Designing a nanobody against SCO1

The target was the SCO1 protein from Burkholderiales: MTSERAGRRRWLGRLLGTAAVAVGGVWLAGCGETKPAFNGIDLTGADYAQGFDLPDQFGQRRTLADFRGKVVVVFFGYTQCPDVCPTSLAELAEAKRLLGADGERLQGIFISVDPERDTPEIMRAYMASFDPTFLALRATPEELPALAKAFKVYYKKVPGSTPTSYTMDHSAGSYVYDTQGRLRLYHRYGSGAQALASDVKRLLDEAR

The starting binder was a nanobody, numbered sequentially along its chain: EVQLVESGGGLVQAGGSLRLSCVASGITANLDFMAWYRQPPGNERDWVATIFGSRTTYADSVKGRFTVSRDNAKNTLYLQMNSLEPEDTATYYCWDIRKQIWGQGTLVTVSS

Co-folded model of the target and the binder:
Amino acid sequence: MTSERAGRRRWLGRLLGTAAVAVGGVWLAGCGETKPAFNGIDLTGADYAQGFDLPDQFGQRRTLADFRGKVVVVFFGYTQCPDVCPTSLAELAEAKRLLGADGERLQGIFISVDPERDTPEIMRAYMASFDPTFLALRATPEELPALAKAFKVYYKKVPGSTPTSYTMDHSAGSYVYDTQGRLRLYHRYGSGAQALASDVKRLLDEAR
Amino acid sequence: EVQLVESGGGLVQAGGSLRLSCVASGITANLDFMAWYRQPPGNERDWVATIFGSRTTYADSVKGRFTVSRDNAKNTLYLQMNSLEPEDTATYYCWDIRKQIWGQGTLVTVSS
Repeated sequence: MTSERAGRRRWLGRLLGTAAVAVGGVWLAGCGETKPAFNGIDLTGADYAQGFDLPDQFGQRRTLADFRGKVVVVFFGYTQCPDVCPTSLAELAEAKRLLGADGERLQGIFISVDPERDTPEIMRAYMASFDPTFLALRATPEELPALAKAFKVYYKKVPGSTPTSYTMDHSAGSYVYDTQGRLRLYHRYGSGAQALASDVKRLLDEAR
Repeated sequence: EVQLVESGGGLVQAGGSLRLSCVASGITANLDFMAWYRQPPGNERDWVATIFGSRTTYADSVKGRFTVSRDNAKNTLYLQMNSLEPEDTATYYCWDIRKQIWGQGTLVTVSS
């Protein structure tokens, strides 16, 4: 009578051990984290585009620290840009709308590459035409080259037919900072509002 | 030289409608990037609506009541304003964003 009980315990122990390993292995493999890539290019840990200290269109000096708790999207452009800047700002405004209530935690920032024509008054009206909460920052002509170099942003004045009809060639992507002011993403021009809103939502969720 | 002239403002009862026009004169016929603003009495100029290409966007306070459109053949931007409220009382301006030119404004008064 005692040998049957010993045999059953050894048999049950083997079956339970085998089943536990198989179940654990299947679930880990089947539920393996498929961490989706961000829609933007991941710049986490990059040593450039680390911040700014510039006046906004209302004369207030701004740094990334002012926006702690928000995802910040920085775009370089100019108010007389024919298509790229207005398209990028319209997409940024739509991304903010797509976020619903979380849109209050998205800060759009436009940095002028054309400080001679982009006066604070012009920038106030220009930014408000996309979203009243968007800020425009302006370096002096003397500061701009160093700022652009620090961001790895290209810009160049391209002469037009008159002294005042020039255009600016410039980098057209956006830099995305998390709620702690850390550079995280680069969104190329034309990536779309949905792609940006999704990435912003993920960055906001990391801060929970 | 481009000029913008708004018209169609006036006195209207609450719940009423108005259609504002902004006529561009001069050599330009391109109204692809335009905005409407308003300045309530004693207040700053507020954004109302933007049209850029086929995209239209609206301030939350006017969404669903106001519609921006344009007629390129007439060089005219329109703002259709429905279900007007006393809080819509303001001078309304059109703005050519590319040329950075403002119109002179048209006064809208909404009585209760």

All structures and binding outcomes described here were computed, and none was measured in an experiment.

Round 1 changed W to G at position 95, in CDR3. Benchmarked against the template, the best design so far, the variant ranked far lower for predicted binding. W95 had rested against the target's A125 and Y126, and with glycine the binder could not be placed reliably. Losing the whole side chain probably left a hollow against this helix.

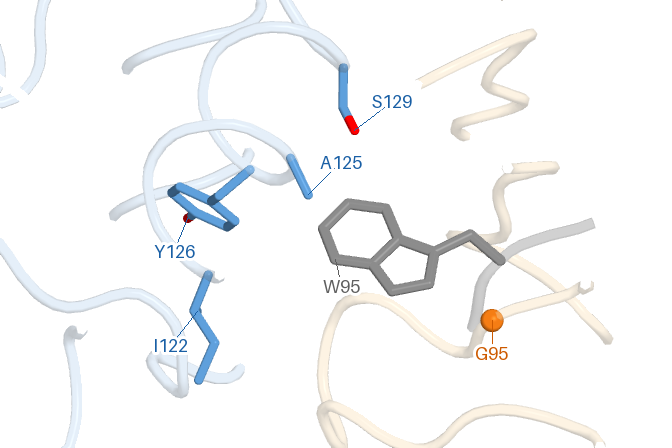
W to G at position 95 near the target's A125 and Y126, with the old side chain gray, the new one orange and target residues blue. The close-ups each come from a single predicted structure, whose polar contacts are dashed; the text goes by what most predictions agree on, which may be fewer bonds.

Round 2 combined F to D at position 33, in CDR1, with F to V at position 52, in CDR2. The binder ended up with worse predicted binding. F33 had touched the target's P86, Y126 and F130, and F52 its P86 and T87. The variant had no dependable pose. A charge and a smaller side chain may both suit this largely nonpolar patch poorly, but their effects could not be separated.

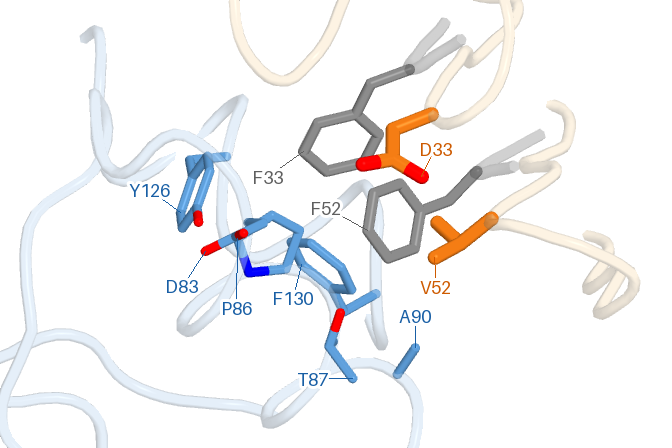
F to D at position 33 and F to V at position 52, with the target's P86, T87, Y126 and F130.

Round 3 changed R to P at position 55, in CDR2, which was predicted to impair binding. R55 had only grazed the target's T87, A90 and E91, so contacts explain little of why the variant's placement became uncertain. Proline may have distorted the loop, and it removed a positive charge near E91.

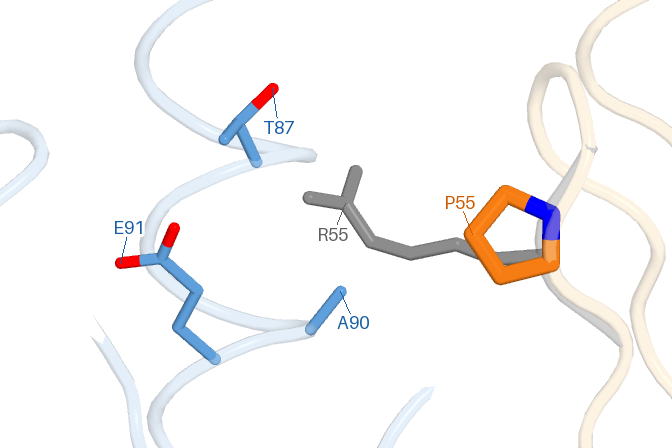
R to P at position 55, overlaid on the earlier pose, near the target's T87, A90 and E91.

Round 4 changed Q to Y at position 100, in CDR3. With tyrosine installed, the nanobody was expected to be a far inferior binder. Q100 had lain against the target's I122, and no trustworthy pose emerged for the variant. The rigid ring may have been too bulky for that space.

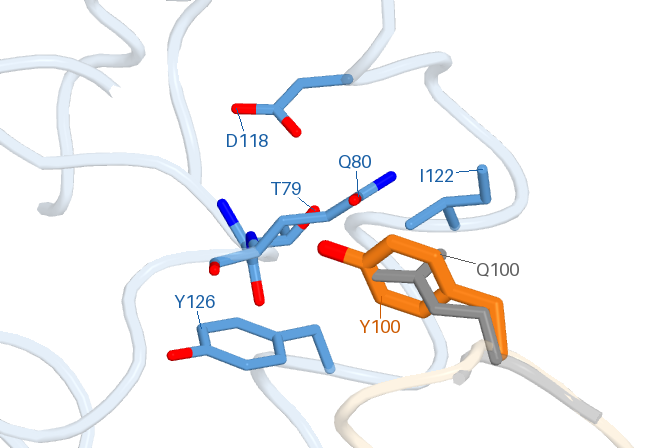
Q to Y at position 100, overlaid on the earlier pose, near the target's T79, Q80 and I122.

Round 5 paired F to Q at position 33 with Y to V at position 58, in CDR2. Compared with the template, this produced looser modelled binding. The pose was again unresolved. Binder Y58 had made no lasting contact, so the loss of F33's ring from the target's P86, Y126 and F130 is the readier explanation, though neither edit was tested alone.

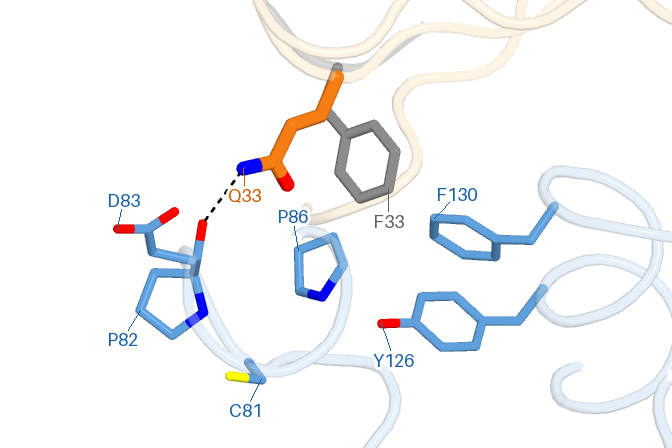
F to Q at position 33, with the target's P86, Y126 and F130.

Round 6 changed T to L at position 57, in CDR2. Once leucine was introduced, the predicted interaction strengthened greatly. T57 had had no consistent partner, whereas L57 reached the target's F130. The longer, nonpolar side chain probably buried more of that ring, extending the hydrophobic patch beside binder F33. This variant became the template.

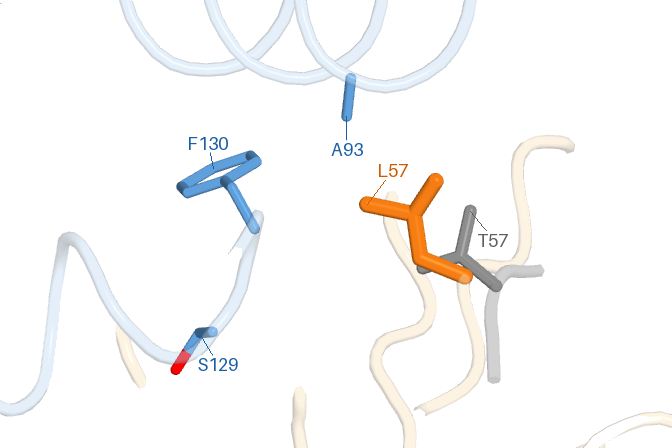
T to L at position 57, with the target's A93, S129 and F130.

Round 7 changed R to G at position 55. The variant ranked far below the template for predicted binding. In this template R55 formed a salt bridge with the target's E91, and the glycine variant could not be positioned with confidence. Proline and glycine both lack the charge, which suggests that the pairing mattered, although either could also have disturbed the loop.

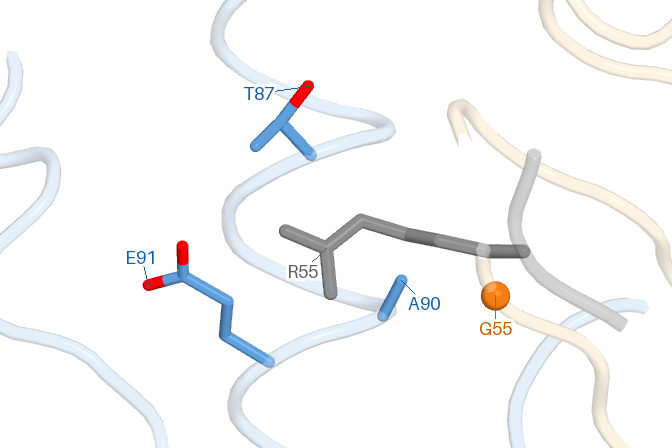
R to G at position 55, with the target's T87, A90 and E91.

Round 8 changed F to I at position 52, and the binder came out worse in predicted binding. F52 had covered the target's D83, P86 and T87, while I52 kept P86 and turned toward A90 and F130. Binder F33, R55 and I97 picked up contacts, but F33 lost the target's Y126 and F130, and Q100 lost I122. The branched side chain apparently rearranged the interface to a poorer fit.

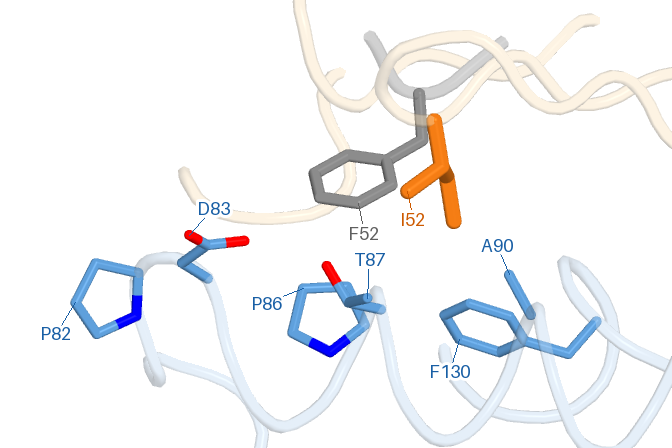
F to I at position 52, with the target's D83, P86, T87, A90 and F130.

Round 9 changed R to W at position 98, in CDR3, which was computed to impair binding. R98 had leaned on the target's P82 and hydrogen-bonded to its backbone. W98 lay along Q80, C81 and P82, with a backbone hydrogen bond to Q80. The broader contact evidently did not compensate, perhaps because a flexible hydrogen-bond donor suits this loop better.

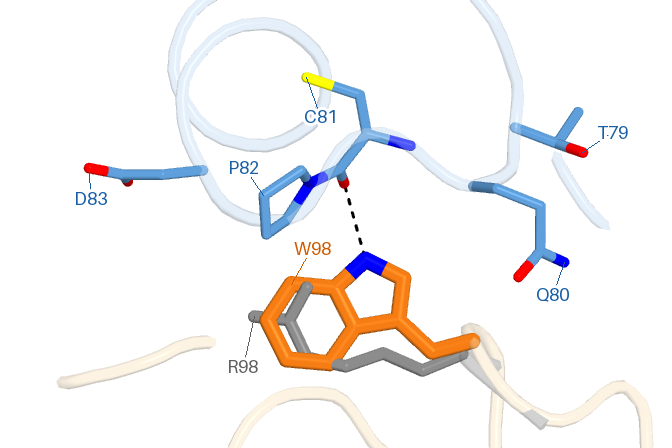
R to W at position 98, with the target's Q80, C81 and P82.

Round 10 changed F to L at position 52. With leucine in place, the nanobody was predicted to be a much poorer binder. L52 gave up the target's D83, P86 and T87 for A90 and F130, and binder F33 lost Y126. As with isoleucine, hydrophobicity alone seemed insufficient without the flat ring.

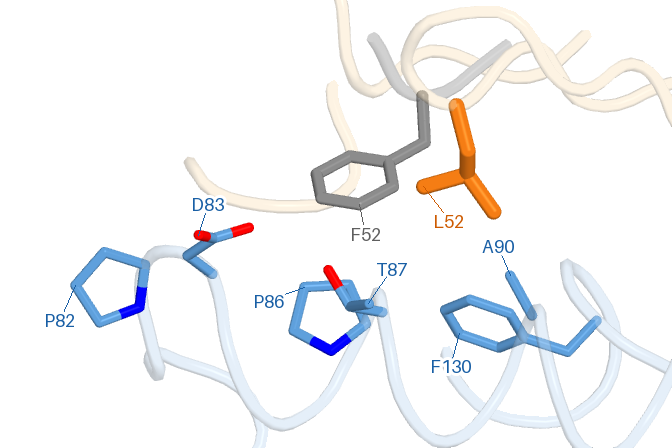
F to L at position 52, with the target's D83, P86, T87, A90 and F130.

Round 11 changed Q to G at position 100, producing much looser modelled binding than the template. Q100 had by now been hydrogen-bonding to the target's T79 as well as touching I122, and without it no reliable pose was found. Taken with the tyrosine result, this suggests a site that needs a medium-sized polar side chain.

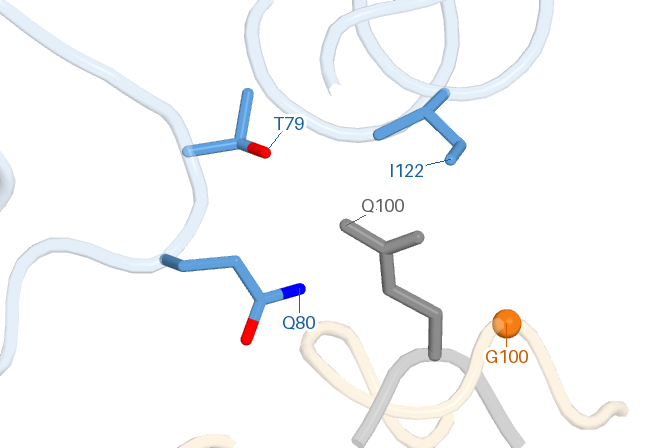
Q to G at position 100, with the target's T79, Q80 and I122.

Round 12 combined G to K at position 53, in CDR2, with I to M at position 97, in CDR3. With both introduced, the predicted interaction strengthened. G53 had made no stable contact, but K53 formed a salt bridge with the target's D83. Binder I97 had touched only Y126, while the flexible M97 spread across Y126, S129 and F130. Either edit could have supplied the gain, and both were carried into the template.

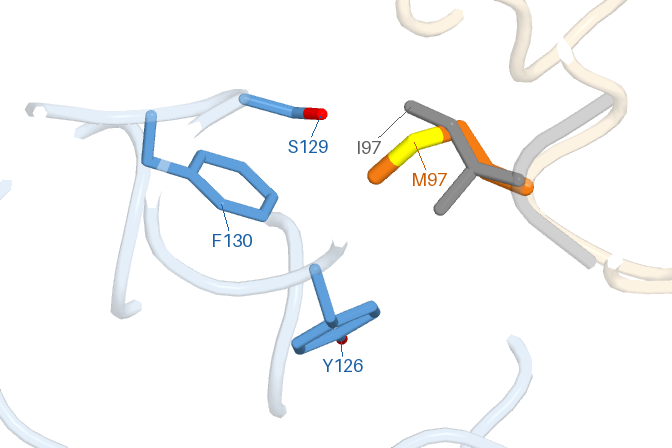
I to M at position 97, with the target's Y126, S129 and F130.

Round 13 made the F to L edit at position 52 on this template. The variant ranked far lower for predicted binding. L52 touched the target's P86 and F130 but left D83 and T87. Binder F33 slid from Y126 and F130 toward P82, and R98 lost its hydrogen bond to the P82 backbone. F52 therefore seemed to help keep other binder residues in register.

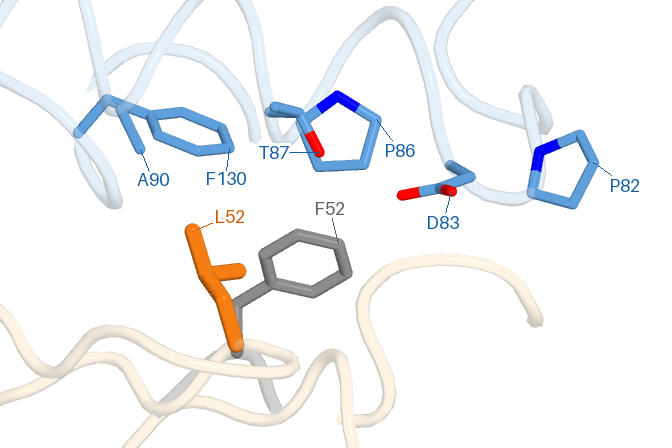
F to L at position 52, with the target's P82, D83, P86, T87 and F130.

Round 14 paired K to S at position 53 with L to F at position 57. The binder ended up with far worse predicted binding. S53 had no lasting contact to replace the bridge to the target's D83, which binder F52 also stopped touching. F57 left the target's F130 for A90 and A93. Binder R55 gained A90, and framework K63 no longer sat near the like-charged target R97, but these shifts apparently did not offset the losses. The two edits' shares were unknown.

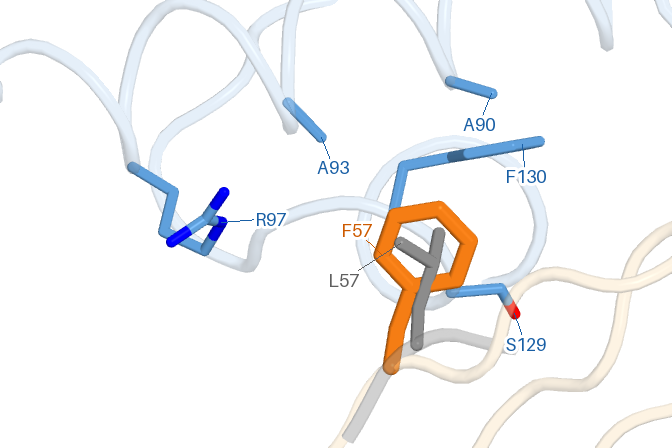
L to F at position 57, with the target's A90, A93 and F130.

Round 15 combined F to L at position 52 with M to I at position 97, which was predicted to impair binding severely. L52 again moved to the target's A90 and F130, binder F33 lost Y126 and F130, and Q100 lost its hydrogen bond to T79. Binder I97 kept the same partners as methionine. Since the leucine edit alone had already cost heavily, this round said little about position 97.

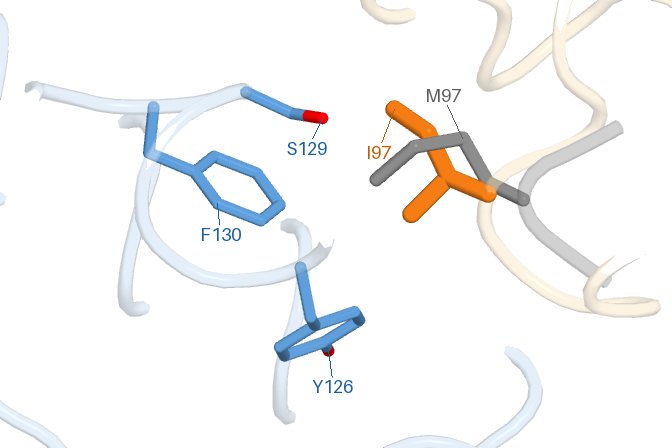
M to I at position 97, with the target's Y126, S129 and F130.

Round 16 changed W to Y at position 95. With tyrosine installed, the nanobody was expected to be a superior binder. Both rings rested on the target's A125. Binder Y37 gained contact with A128, while R98 no longer lay against P82 but kept its hydrogen bond there. These small shifts do not clearly explain the gain. The smaller ring may have let the helix settle closer while still filling the space that glycine left empty. The edit was kept.

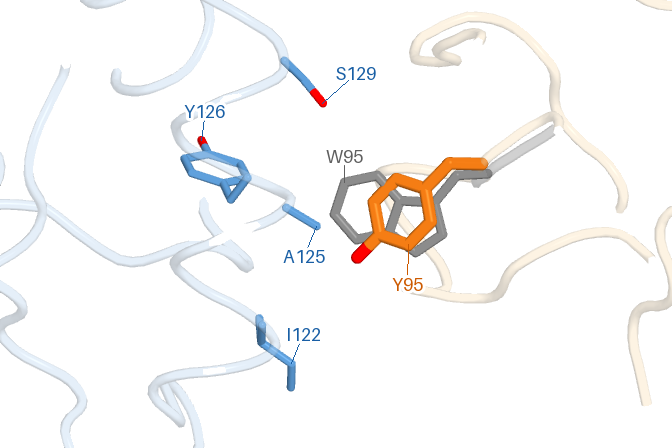
W to Y at position 95, with the target's I122, A125, Y126 and S129.

The best design overall carried K53, L57, Y95 and M97. Its interface was modelled with confidence, and its predicted binding was far better than that of the starting nanobody: EVQLVESGGGLVQAGGSLRLSCVASGITANLDFMAWYRQPPGNERDWVATIFKSRTLYADSVKGRFTVSRDNAKNTLYLQMNSLEPEDTATYYCYDMRKQIWGQGTLVTVSS

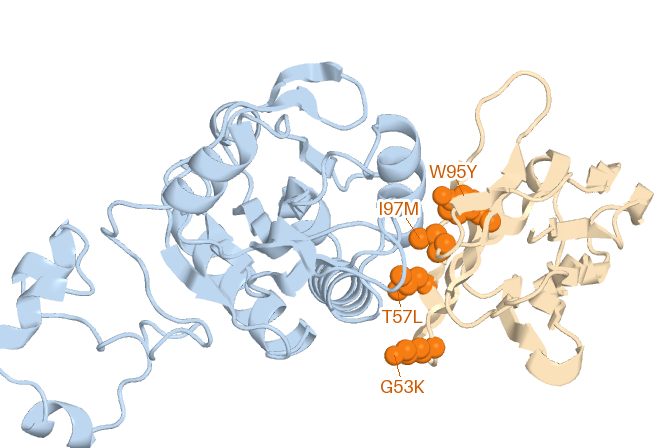
The whole final complex, with the target pale blue, the binder pale orange and side chains that differ from the start as orange spheres.

The predictions favored a nonpolar core over the target's P86, A125, Y126 and F130. On the binder this meant phenylalanine at 52, leucine at 57 and an aromatic ring at 95, preferably tyrosine. Phenylalanine at 33 and methionine at 97 also belonged to this core, though those positions were only edited in pairs. Binder Y37, W47 and T50 hydrogen-bonded to the backbone of the target's S129 and were never varied.

Around that core, the predictions favored positive charges at binder positions 53 and 55, facing the target's D83 and E91, with the evidence for 53 coming only from paired edits. They also favored arginine at 98 and glutamine at 100 for hydrogen bonds to the target loop from T79 to P82. They argued against aliphatic replacements at 52, glycine at 55, 95 or 100, proline at 55, and large rings at 98 or 100.